Redesigning a small helical binder for glutamine–fructose-6-phosphate aminotransferase

The target is glutamine–fructose-6-phosphate aminotransferase, the enzyme that uses glutamine to turn fructose-6-phosphate into glucosamine-6-phosphate. The chain modelled here may be only one domain of it.

Target sequence: MSKIEEMSSHFTTAKDFIFLGRTYNHPVALEGALKLKEISYIHASGYAGGEFKHGPIALITDEVPVVCIAPKSEIYTKMVSNIQEIKARKGIIISIVTEGDQEAKSLSDYSFEIPECSEILSPILNVIPLQLLAYYSAIARGCPPDQPRNLAKSVTVE

The binder is a minibinder of 85 residues folded into three helices. Its site on the target is largely apolar. One target helix offers Leu121, Pro123, Leu125, Val127, Ile128 and Leu132, and a second offers Pro27 and Val28. A strand, Phe112 to Ile114, runs into a loop that reaches Ser118. Charged and polar groups lie around this greasy surface: Glu31, Lys35, Asp146, Tyr24 and Tyr136. Nothing here was measured in a laboratory; the structures and the effects of every swap are computed predictions.

Starting design: MRSRELERAVEFARRLLKETDPEPRLLLEIADGVNRLGYVLVVMILSDNRKSDEERREIAEEIRKYSKIAYISLAIIAEVARRKQ

A model of the two together, with the target as the first chain:
């Protein structure tokens, strides 16, 4: 079983997911949240890291996984600051980090390493593991990706 | 040109996809995500006032190239996998 599949198995009861990214990784956070929401109908939301303190931080509990896109870049220290804020609220931290990262990784409950690449191109690398995470998280929760939960349940949920 | 960076990226993606062995439908969803992301990133780069006009154009062309290569590669891998089912 792959590392992403193993990580995903830990989120079977989560009711909220937060995806967090800054600058060029903000769209990656939105993409990951959208995919998870489409497959599982969980409250999955993507936020810019700079907006985190202005509302979304209130959602953090020890039952909320937060995916933090934190490869080495000019905004890395700001992402580490976001991770520390989440950790103070006992949120579950899942980080995407550059190979060899020790700081963000040491603060994380789960981490996935990507190779070193420029900040501007890292989103193309980051989106692949994020989409896989969303897919396998839905599978682990019993939400098959090719049969949207809404279609089957809307017939029975009147 | 960032050929060495691209080589590392392709090797990473190849290893990850081999390890996870995703179904063809998931491969197509990943490809679609890469395509959407490429478009959004180009818009963001072209609007980035911290960079010169020349830098914006150069980076935007680089993003277009890499996202297109990634999209096409994933779509081909998905079609090959589909035909083997």
């Amino acid at each position: 079983m792959s590392k992403i599949e193993e990580m995903s198995s830990h989120f079977t009861t989560a009711k909220d997911f937060i995806f967090l990214g800054r600058t060029y990784n903000h769209p990656v956070a939105l993409e990951g949240a959208l995919k998870l929401k489409e497959i599982s109908y969980i409250h999955a939301s993507g936020y810019a890291g700079g907006e985190f303190k202005h509302g979304p931080i209130a959602l953090i509990t020890d039952e909320v996984p937060v995916v933090c896109i934190a490869p080495k870049s000019e905004i890395y220290t700001k992402m580490v600051s976001n991770i520390q804020e989440i950790k103070a609220r006992k949120g579950i931290i899942i980080s995407i980090v550059t190979e060899g990262d020790q700081e963000a990784k040491s603060l994380s409950d789960y981490s996935f390493e990507i190779p070193e690449c420029s900040e501007i191109l890292s989103p193309i690398l980051n989106v692949i593991p994020l989409q896989l995470l969303a897919y396998y998280s839905a599978i682990a929760r019993g939400c098959p990706p090719d049969q949207p939960r809404n279609l089957a349940k809307s017939v029975t949920v009147e | 040109m960032r050929s060495r960076e691209l080589e590392r990226a392709v090797e990473f993606a190849r290893r990850l996809l081999k390890e996870t062995d995703p179904e063809p439908r998931l491969l197509l969803e990943i490809a679609d995500g890469v395509n959407r992301l490429g478009y959004v990133l180009v818009v963001m780069i072209l609007s980035d006032n911290r960079k010169s006009d020349e830098e914006r154009r150069e980076i935007a062309e680089e993003i277009r190239k890499y996202s297109k290569i990634a999209y096409i590669s994933l779509a081909i891998i998905a079609e090959v996998a589909r035909r083997k089912q």

Step 1 changed two neighbours on the binder's helix 2: isoleucine 30 to leucine and glycine 33 to glutamine. Ile30 lay against the target's Ile128, Gln131 and Leu132, while Gly33 made only slight contact with Glu31 and Gln131. Relative to the best design so far, which was still the starting one, the pair was predicted to leave the association with the target about the same, so neither swap was kept. Leu30 still met Ile128 and Gln131 but lost Leu132, and Gln33 now rested on Gln131. Leucine and isoleucine are similar in size and greasiness, which may be why so little changed.

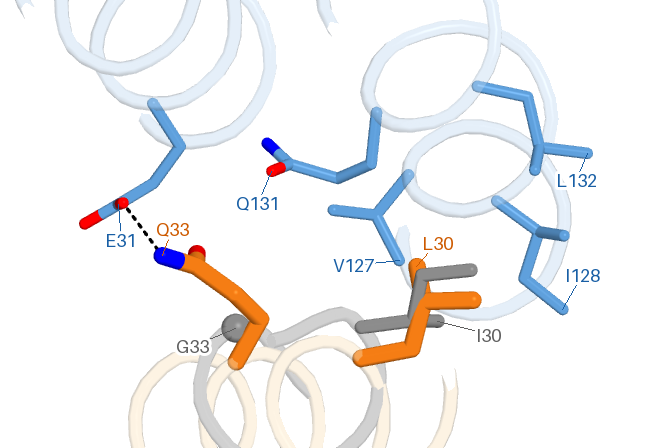
Isoleucine 30 to leucine and glycine 33 to glutamine, with the old side chains in gray, the new ones in orange and the target's Glu31, Val127, Ile128, Gln131 and Leu132 in blue. Here and below, any dashes link polar atoms that lie close in one sampled model; a bond that most other predictions lack is treated as absent in the text.

Step 2 joined phenylalanine 12 to tryptophan, on helix 1, with isoleucine 45 to alanine, on helix 2. Phe12 sat against the target's Phe112, Ile114, Pro115 and Leu125; Ile45 touched Tyr24. The predicted affinity of the double variant, set against the best design so far, came out far ahead, and both swaps were carried forward. Trp12 kept all four of its predecessor's contacts and added a hydrogen bond to the backbone of Glu113, while Ala45 still met Tyr24. Tryptophan is a larger aromatic that can also hydrogen-bond, which probably suits this spot, though the two swaps were not tested apart.

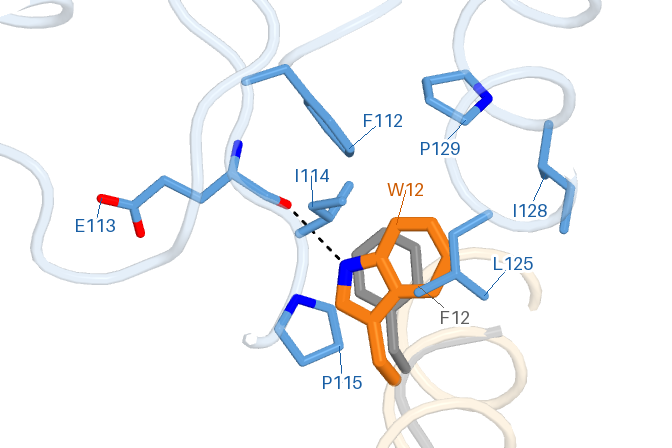
Phenylalanine 12 to tryptophan, beside the target's Phe112, Glu113, Ile114, Pro115, Leu125, Ile128 and Pro129.

Step 3 made four swaps: threonine 20 to asparagine, glutamate 23 to serine, glycine 33 to alanine and tyrosine 39 to asparagine. Thr20 packed against the target's Tyr136 and hydrogen-bonded to it through its own backbone. Glu23 hydrogen-bonded to Tyr135, Gly33 had only faint contact, and Tyr39 had no steady contact. The variant's predicted affinity was higher than that of the best design so far, and all four swaps were carried forward. Asn20 hydrogen-bonded to Ser2 and Tyr136 and also packed on Leu132; Ala33 lay against Glu31 and Gln131; Ser23 did little. Asparagine's polar amide suits such polar neighbours, but the gain cannot be assigned to any one swap.

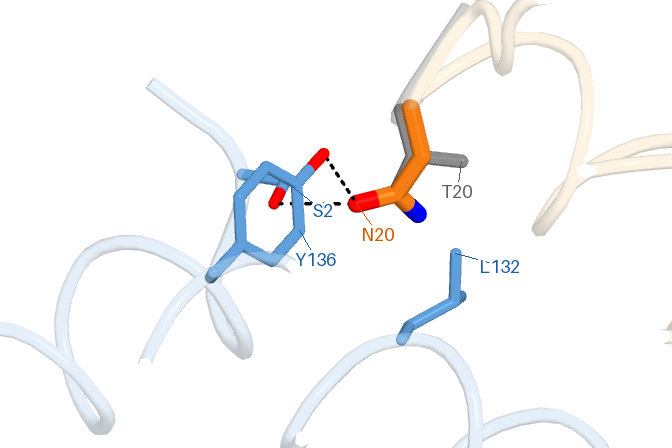
Threonine 20 to asparagine, near the target's Ser2, Leu132 and Tyr136.

Step 4 combined alanine 9 to leucine, serine 23 to threonine, leucine 37 to isoleucine and serine 67 to glycine. Ala9 touched the target's Leu125, and Leu37 was set among Pro27, Val28, Pro123 and Val127; Ser23 and Ser67 had only faint contacts. Predicted binding by this variant trailed that of the best design so far, and the swaps were dropped. Leu9 reached Pro115 and Cys117 as well as Leu125, and Ile37 added Glu31. Nearby, however, Glu5 lost its contact with Leu121 and one of its hydrogen bonds to Ser118. The bulkier Leu9 may have crowded Glu5, though the contacts do not settle the matter.

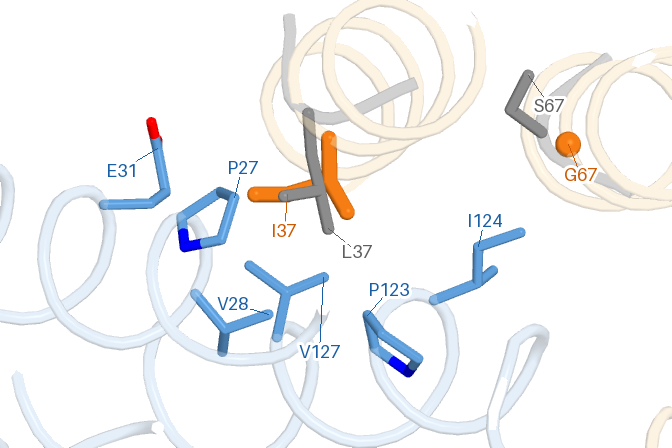
Leucine 37 to isoleucine and serine 67 to glycine, with the target's Pro27, Val28, Glu31, Pro123, Ile124 and Val127.

Step 5 altered four helix 2 residues: arginine 25 to lysine, isoleucine 30 to arginine, alanine 33 to histidine and methionine 44 to tryptophan. Arg25 formed a salt bridge with the target's Asp146 and a hydrogen bond to its backbone. Ile30 met Ile128 and Gln131, Ala33 met Glu31 and Gln131, and Met44 met Thr23, Tyr24 and Pro27. Following these swaps, the modelled complex showed badly impaired binding, and the best design so far stood. Lys25 hardly reached Asp146, Arg30 kept only Gln131, His33 moved to Lys35, and Trp44 traded Thr23 for His26. The salt bridges from Glu29 to Lys35 and from Arg36 to Glu31 also vanished. A charged arginine is a poor match for apolar Ile128, which may be part of the cause.

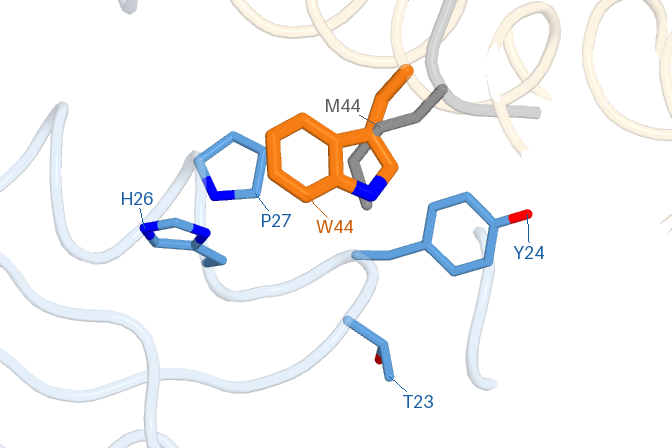
Methionine 44 to tryptophan, against the target's Thr23, Tyr24, His26 and Pro27.

Step 6 paired arginine 25 to glutamate with leucine 37 to phenylalanine. The old residues were the partner of the target's Asp146 and the apolar side chain set among Pro27, Val28, Pro123 and Val127. After the two swaps, the binder was predicted to hold on to the target far more loosely than the best design so far, so they were not kept. Glu25 lost Asp146, and Phe37 gained Glu31 but gave up Pro123. Phenylalanine's larger ring may fit poorly where leucine sat, but the pair leaves the blame shared.

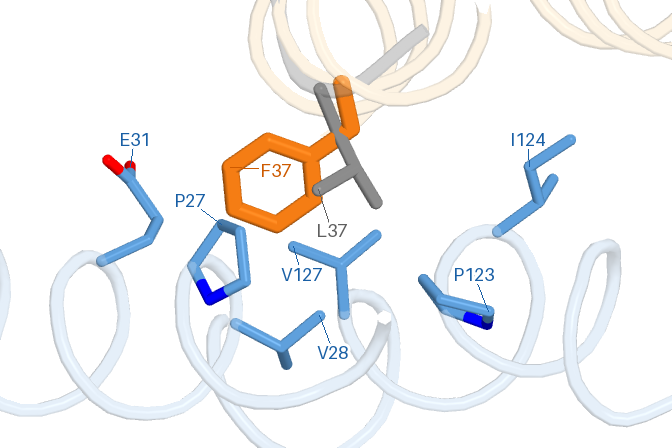
Leucine 37 to phenylalanine, among the target's Pro27, Val28, Glu31, Pro123, Ile124 and Val127.

Step 7 brought glutamate 5 to aspartate, glutamate 29 to proline, leucine 37 to glutamine and aspartate 48 to asparagine. Glu5 packed on the target's Cys117 and Leu121 and hydrogen-bonded to Ser118, including its backbone. Glu29 formed a salt bridge with Lys35, Leu37 filled its apolar place, and Asp48 only brushed Tyr24. Relative to the best design so far, the four swaps were predicted to weaken the association with the target greatly, and they were discarded. Asp5 had no steady contact, Pro29 lost the salt bridge, and Gln37 kept only Val28 and Val127. A polar glutamine is ill suited to such greasy surroundings, probably one fault among several.

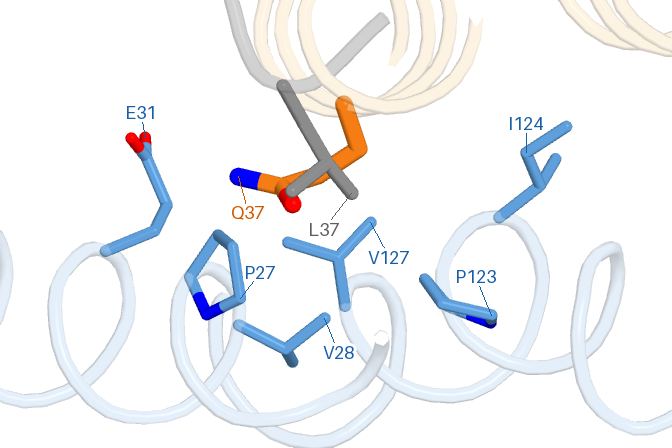
Leucine 37 to glutamine, among the target's Pro27, Val28, Glu31, Pro123, Ile124 and Val127.

Step 8 turned to helix 3, with tyrosine 66 to leucine and lysine 84 to asparagine. Tyr66 lay on the target's Ile120 and Leu121; Lys84 had no steady contact. The predicted affinity of this variant came out about even with that of the best design so far, which was left unchanged. Leu66 kept both contacts, and Asn84 made none. Leucine is apolar enough to serve against these two residues, a likely reason for the small effect.

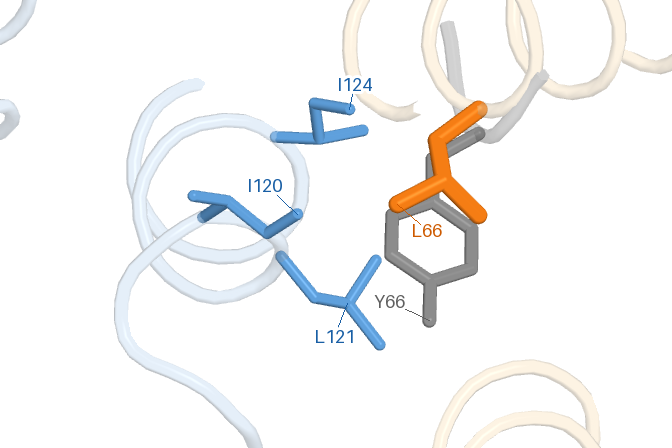
Tyrosine 66 to leucine, by the target's Ile120, Leu121 and Ile124.

Step 9 introduced two tyrosines, serine 23 to tyrosine and leucine 41 to tyrosine. Ser23 was almost free of the target, while Leu41 packed on Tyr24 and Pro123. The variant's predicted affinity was far lower than that of the best design so far, and neither swap was kept. Yet Tyr23 now packed on Tyr135, Pro145 and Asp146, and Tyr41 gained several neighbours plus hydrogen bonds to Ser122 and the backbone of Tyr24. Meanwhile Arg8 and Trp12 lost their hydrogen bonds to the target's backbone. The new contacts do not explain the drop; the bulk of the tyrosines may have disturbed the fit elsewhere.

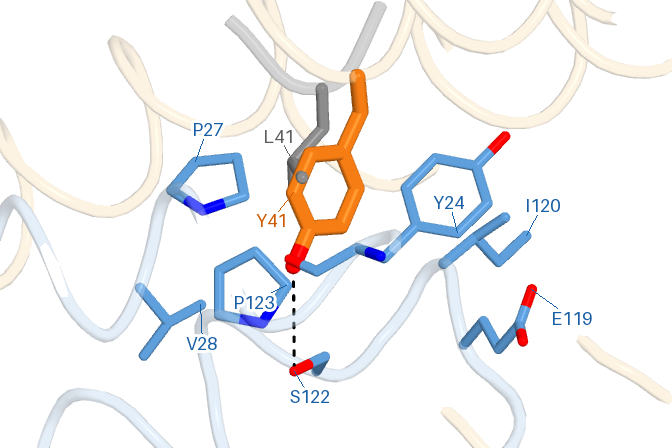
Leucine 41 to tyrosine, with the target's Tyr24, Pro27, Val28, Glu119, Ile120, Ser122 and Pro123.

Step 10 combined leucine 26 to alanine with tyrosine 66 to leucine. Leu26 touched the target's Tyr135, and Tyr66 touched Ile120 and Leu121. Predicted binding by this variant closely resembled that of the best design so far, which therefore stayed in place. Ala26 still met Tyr135, Leu66 kept Ile120 alone, and the binder's Pro22 now packed on Leu132 and Tyr135. Trp12 lost its hydrogen bond. Pro22's new apolar contacts may have made up for the losses.

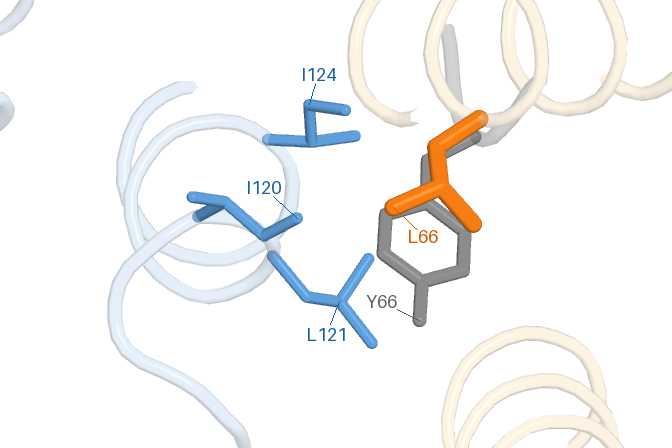
Tyrosine 66 to leucine, by the target's Ile120, Leu121 and Ile124, in the variant that also carries alanine 26.

Step 11 took those same two swaps, leucine 26 to alanine and tyrosine 66 to leucine, and added leucine 37 to isoleucine and serine 67 to glycine. The old contacts were Tyr135 for Leu26, Ile120 and Leu121 for Tyr66, and the apolar group around Leu37; Ser67 barely met Ile124. Following the four swaps, the modelled complex showed essentially unchanged binding, and none was adopted. Ile37 kept every contact of Leu37 and added Glu31, while Ala26 and Leu66 behaved as in the previous step. Isoleucine, equally greasy and similar in size, probably fills the same place.

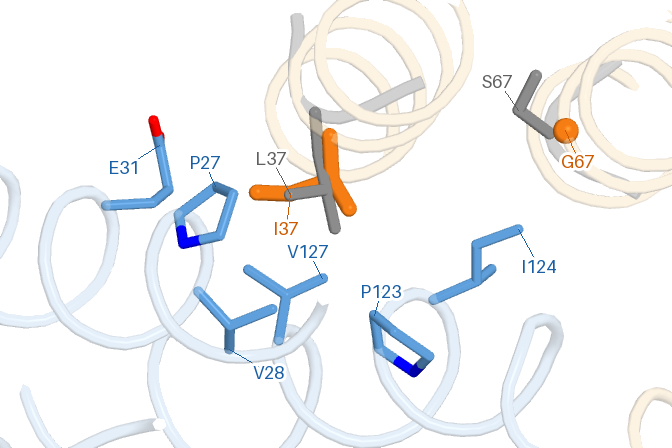
Leucine 37 to isoleucine and serine 67 to glycine, with the target's Pro27, Val28, Glu31, Pro123, Ile124 and Val127, in the variant that also carries alanine 26 and leucine 66.

Step 12 comprised glutamate 5 to tyrosine, glutamate 29 to aspartate, glutamate 62 to leucine and alanine 70 to lysine. Glu5 held the target's Cys117, Leu121 and Ser118, Glu29 paired with Lys35, Glu62 packed on Ile120, and Ala70 scarcely met Ile124. After these swaps, the binder was predicted to hold on to the target much more loosely than the best design so far, and they were rejected. Tyr5 touched only Glu116. Asp29 kept its salt bridge, Leu62 had slight contact with Leu121, and Lys70 had no steady contact. Tyrosine lacks glutamate's charge and is much bulkier, so it may be a poor stand-in at position 5, though the other swaps could also matter.

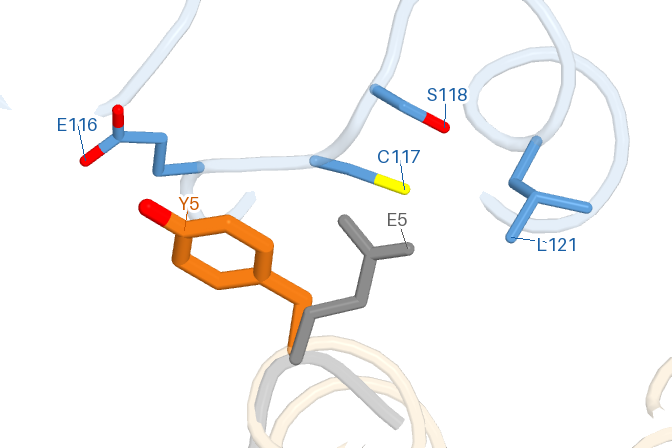
Glutamate 5 to tyrosine, near the target's Glu116, Cys117, Ser118 and Leu121.

Step 13 changed arginine 8 to lysine, asparagine 20 to valine, arginine 25 to glutamate and glutamate 29 to glutamine. Arg8 hydrogen-bonded to the backbone of the target's Glu116. Asn20 bonded to Ser2 and Tyr136, Arg25 paired with Asp146, and Glu29 paired with Lys35. Relative to the best design so far, the set was predicted not to alter the association with the target appreciably, and the design stayed as it was. Lys8 lost its bond, Val20 kept only its packing on Leu132 and Tyr136, and Glu25 sat near the like-charged Asp146. Gln29, however, hydrogen-bonded to both Lys35 and Asp146, which may have offset those losses.

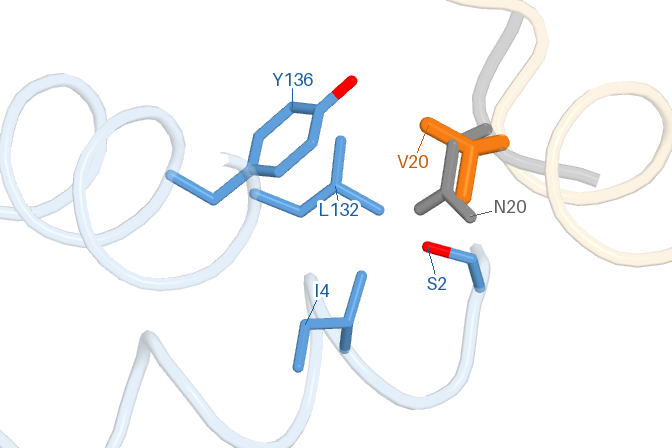
Asparagine 20 to valine, beside the target's Ser2, Ile4, Leu132 and Tyr136.

Step 14 put together glutamate 5 to histidine, arginine 8 to leucine, leucine 41 to phenylalanine and aspartate 48 to isoleucine. Glu5 and Arg8 held the target's loop at Glu116 to Ser118, Leu41 packed on Tyr24 and Pro123, and Asp48 grazed Tyr24. The predicted affinity of this variant came out far behind that of the best design so far, and the swaps were abandoned. His5 kept only Cys117, and Leu8 had no steady contact. Phe41 gained Pro27, Val28 and Ile124, and Ile48 did no more than Asp48. Leucine cannot replace arginine's hydrogen bond, a plausible contributor among four changes.

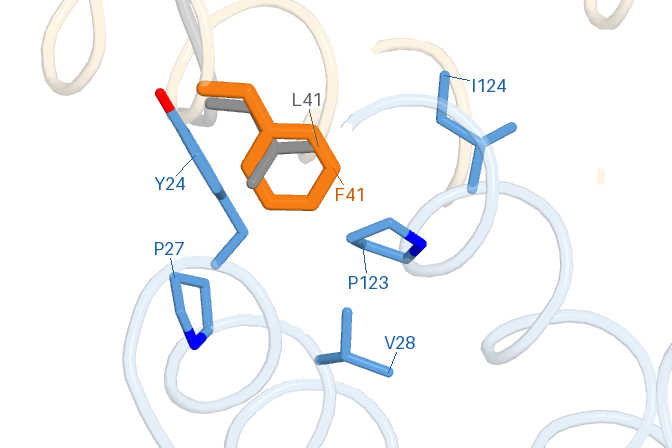
Leucine 41 to phenylalanine, against the target's Tyr24, Pro27, Val28, Pro123 and Ile124.

Step 15 mixed alanine 9 to leucine, leucine 26 to valine, leucine 41 to serine and isoleucine 59 to asparagine. Ala9 met the target's Leu125, Leu26 met Tyr135, Leu41 met Tyr24 and Pro123, and Ile59 had faint contact with Tyr24 and Ile120. The variant's predicted affinity was similar to that of the best design so far, which was retained. Leu9 again reached Pro115 and Cys117, Val26 kept Tyr135, Ser41 was left with weak contacts, and Asn59 packed on Ile120. Glu5 lost both hydrogen bonds to Ser118. Leu9's added apolar contact may have balanced some of this, but the contacts alone do not show why the design held level.

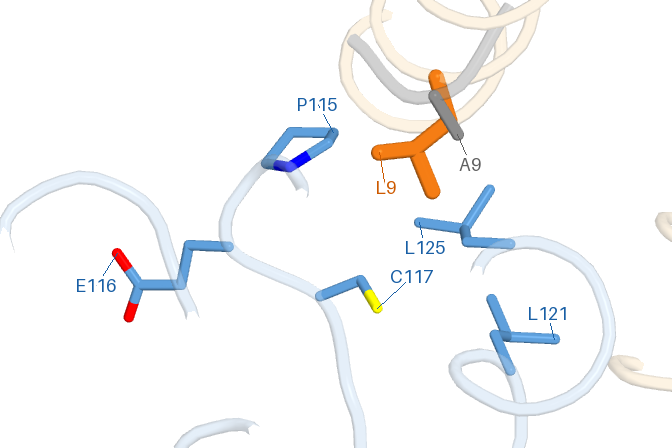
Alanine 9 to leucine, by the target's Pro115, Glu116, Cys117, Leu121 and Leu125.

Step 16 consisted of arginine 36 to glutamine, leucine 37 to phenylalanine, methionine 44 to proline and serine 67 to glycine. Arg36 formed a salt bridge with the target's Glu31, Leu37 held its apolar place, Met44 packed on Thr23, Tyr24 and Pro27, and Ser67 was nearly idle. Predicted binding by this variant trailed far behind that of the best design so far, and nothing was carried forward. Gln36 and Gly67 had no steady contact, Phe37 kept Leu37's contacts and added Glu31, and Pro44 kept only Tyr24. Uncharged glutamine cannot form a salt bridge with Glu31, which probably hurt, though not necessarily alone.

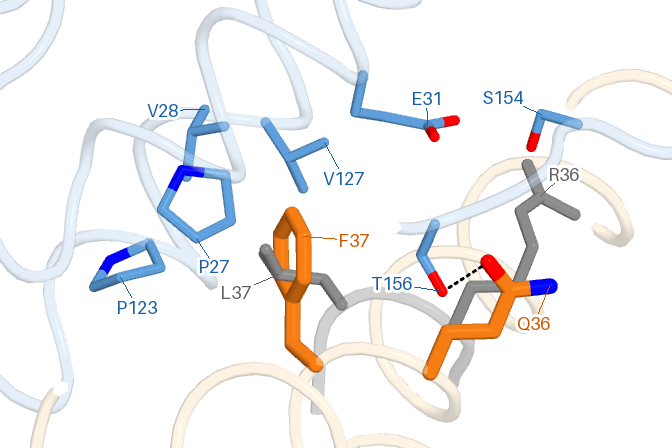
Arginine 36 to glutamine and leucine 37 to phenylalanine, with the target's Pro27, Val28, Glu31, Pro123, Val127, Ser154 and Thr156.

The overall best was therefore the design from step 3, predicted to bind far better than the starting one. It carries tryptophan 12, asparagine 20, serine 23, alanine 33, asparagine 39 and alanine 45.

Final design: MRSRELERAVEWARRLLKENDPSPRLLLEIADAVNRLGNVLVVMALSDNRKSDEERREIAEEIRKYSKIAYISLAIIAEVARRKQ

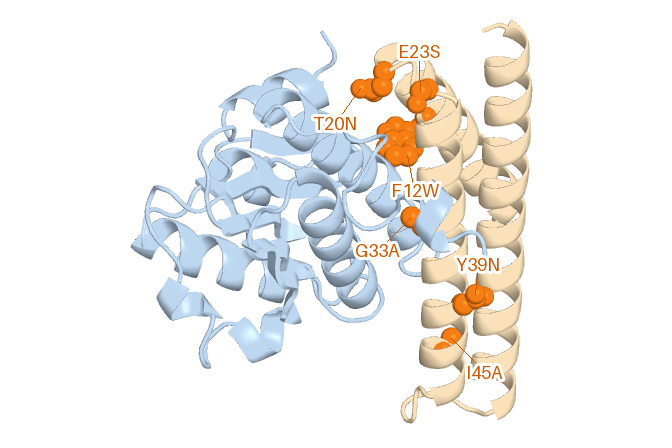
The whole final complex, with the target in pale blue, the binder in pale orange and the side chains that differ from the start shown as orange spheres.

What does this target want from a binder? On helix 1, the predictions favor a large aromatic at position 12, with tryptophan ahead of phenylalanine, although alanine 45 arrived with it. They also favor glutamate at position 5 beside the target's Cys117 and Ser118: aspartate, tyrosine and histidine all appeared in groups that fell far behind, though step 15 held level without the bonds to Ser118. Position 8 seems to accept arginine or lysine, and position 20 asparagine or valine.

On helix 2, position 37 calls for a mid-sized apolar side chain, leucine or isoleucine, among the target's Pro27, Val28, Pro123 and Val127; phenylalanine and glutamine came only with large predicted losses. Position 30 likewise suits isoleucine or leucine, and arginine there is best avoided. Leucine is the safe choice at position 41, where serine was tolerated but tyrosine and phenylalanine came with large losses. Methionine is the safer choice at 44, where tryptophan and proline fared badly in company.

Charge should complement the rim: arginine 36 facing Glu31, and glutamate 29 facing Lys35, where glutamine also passed. Arginine 25 suits Asp146, but step 13 suggests it is not indispensable. Positions 26 and 66 look forgiving, since smaller apolar residues served there. Because most swaps were tried in groups, these are leanings of the predictions and not separate proofs.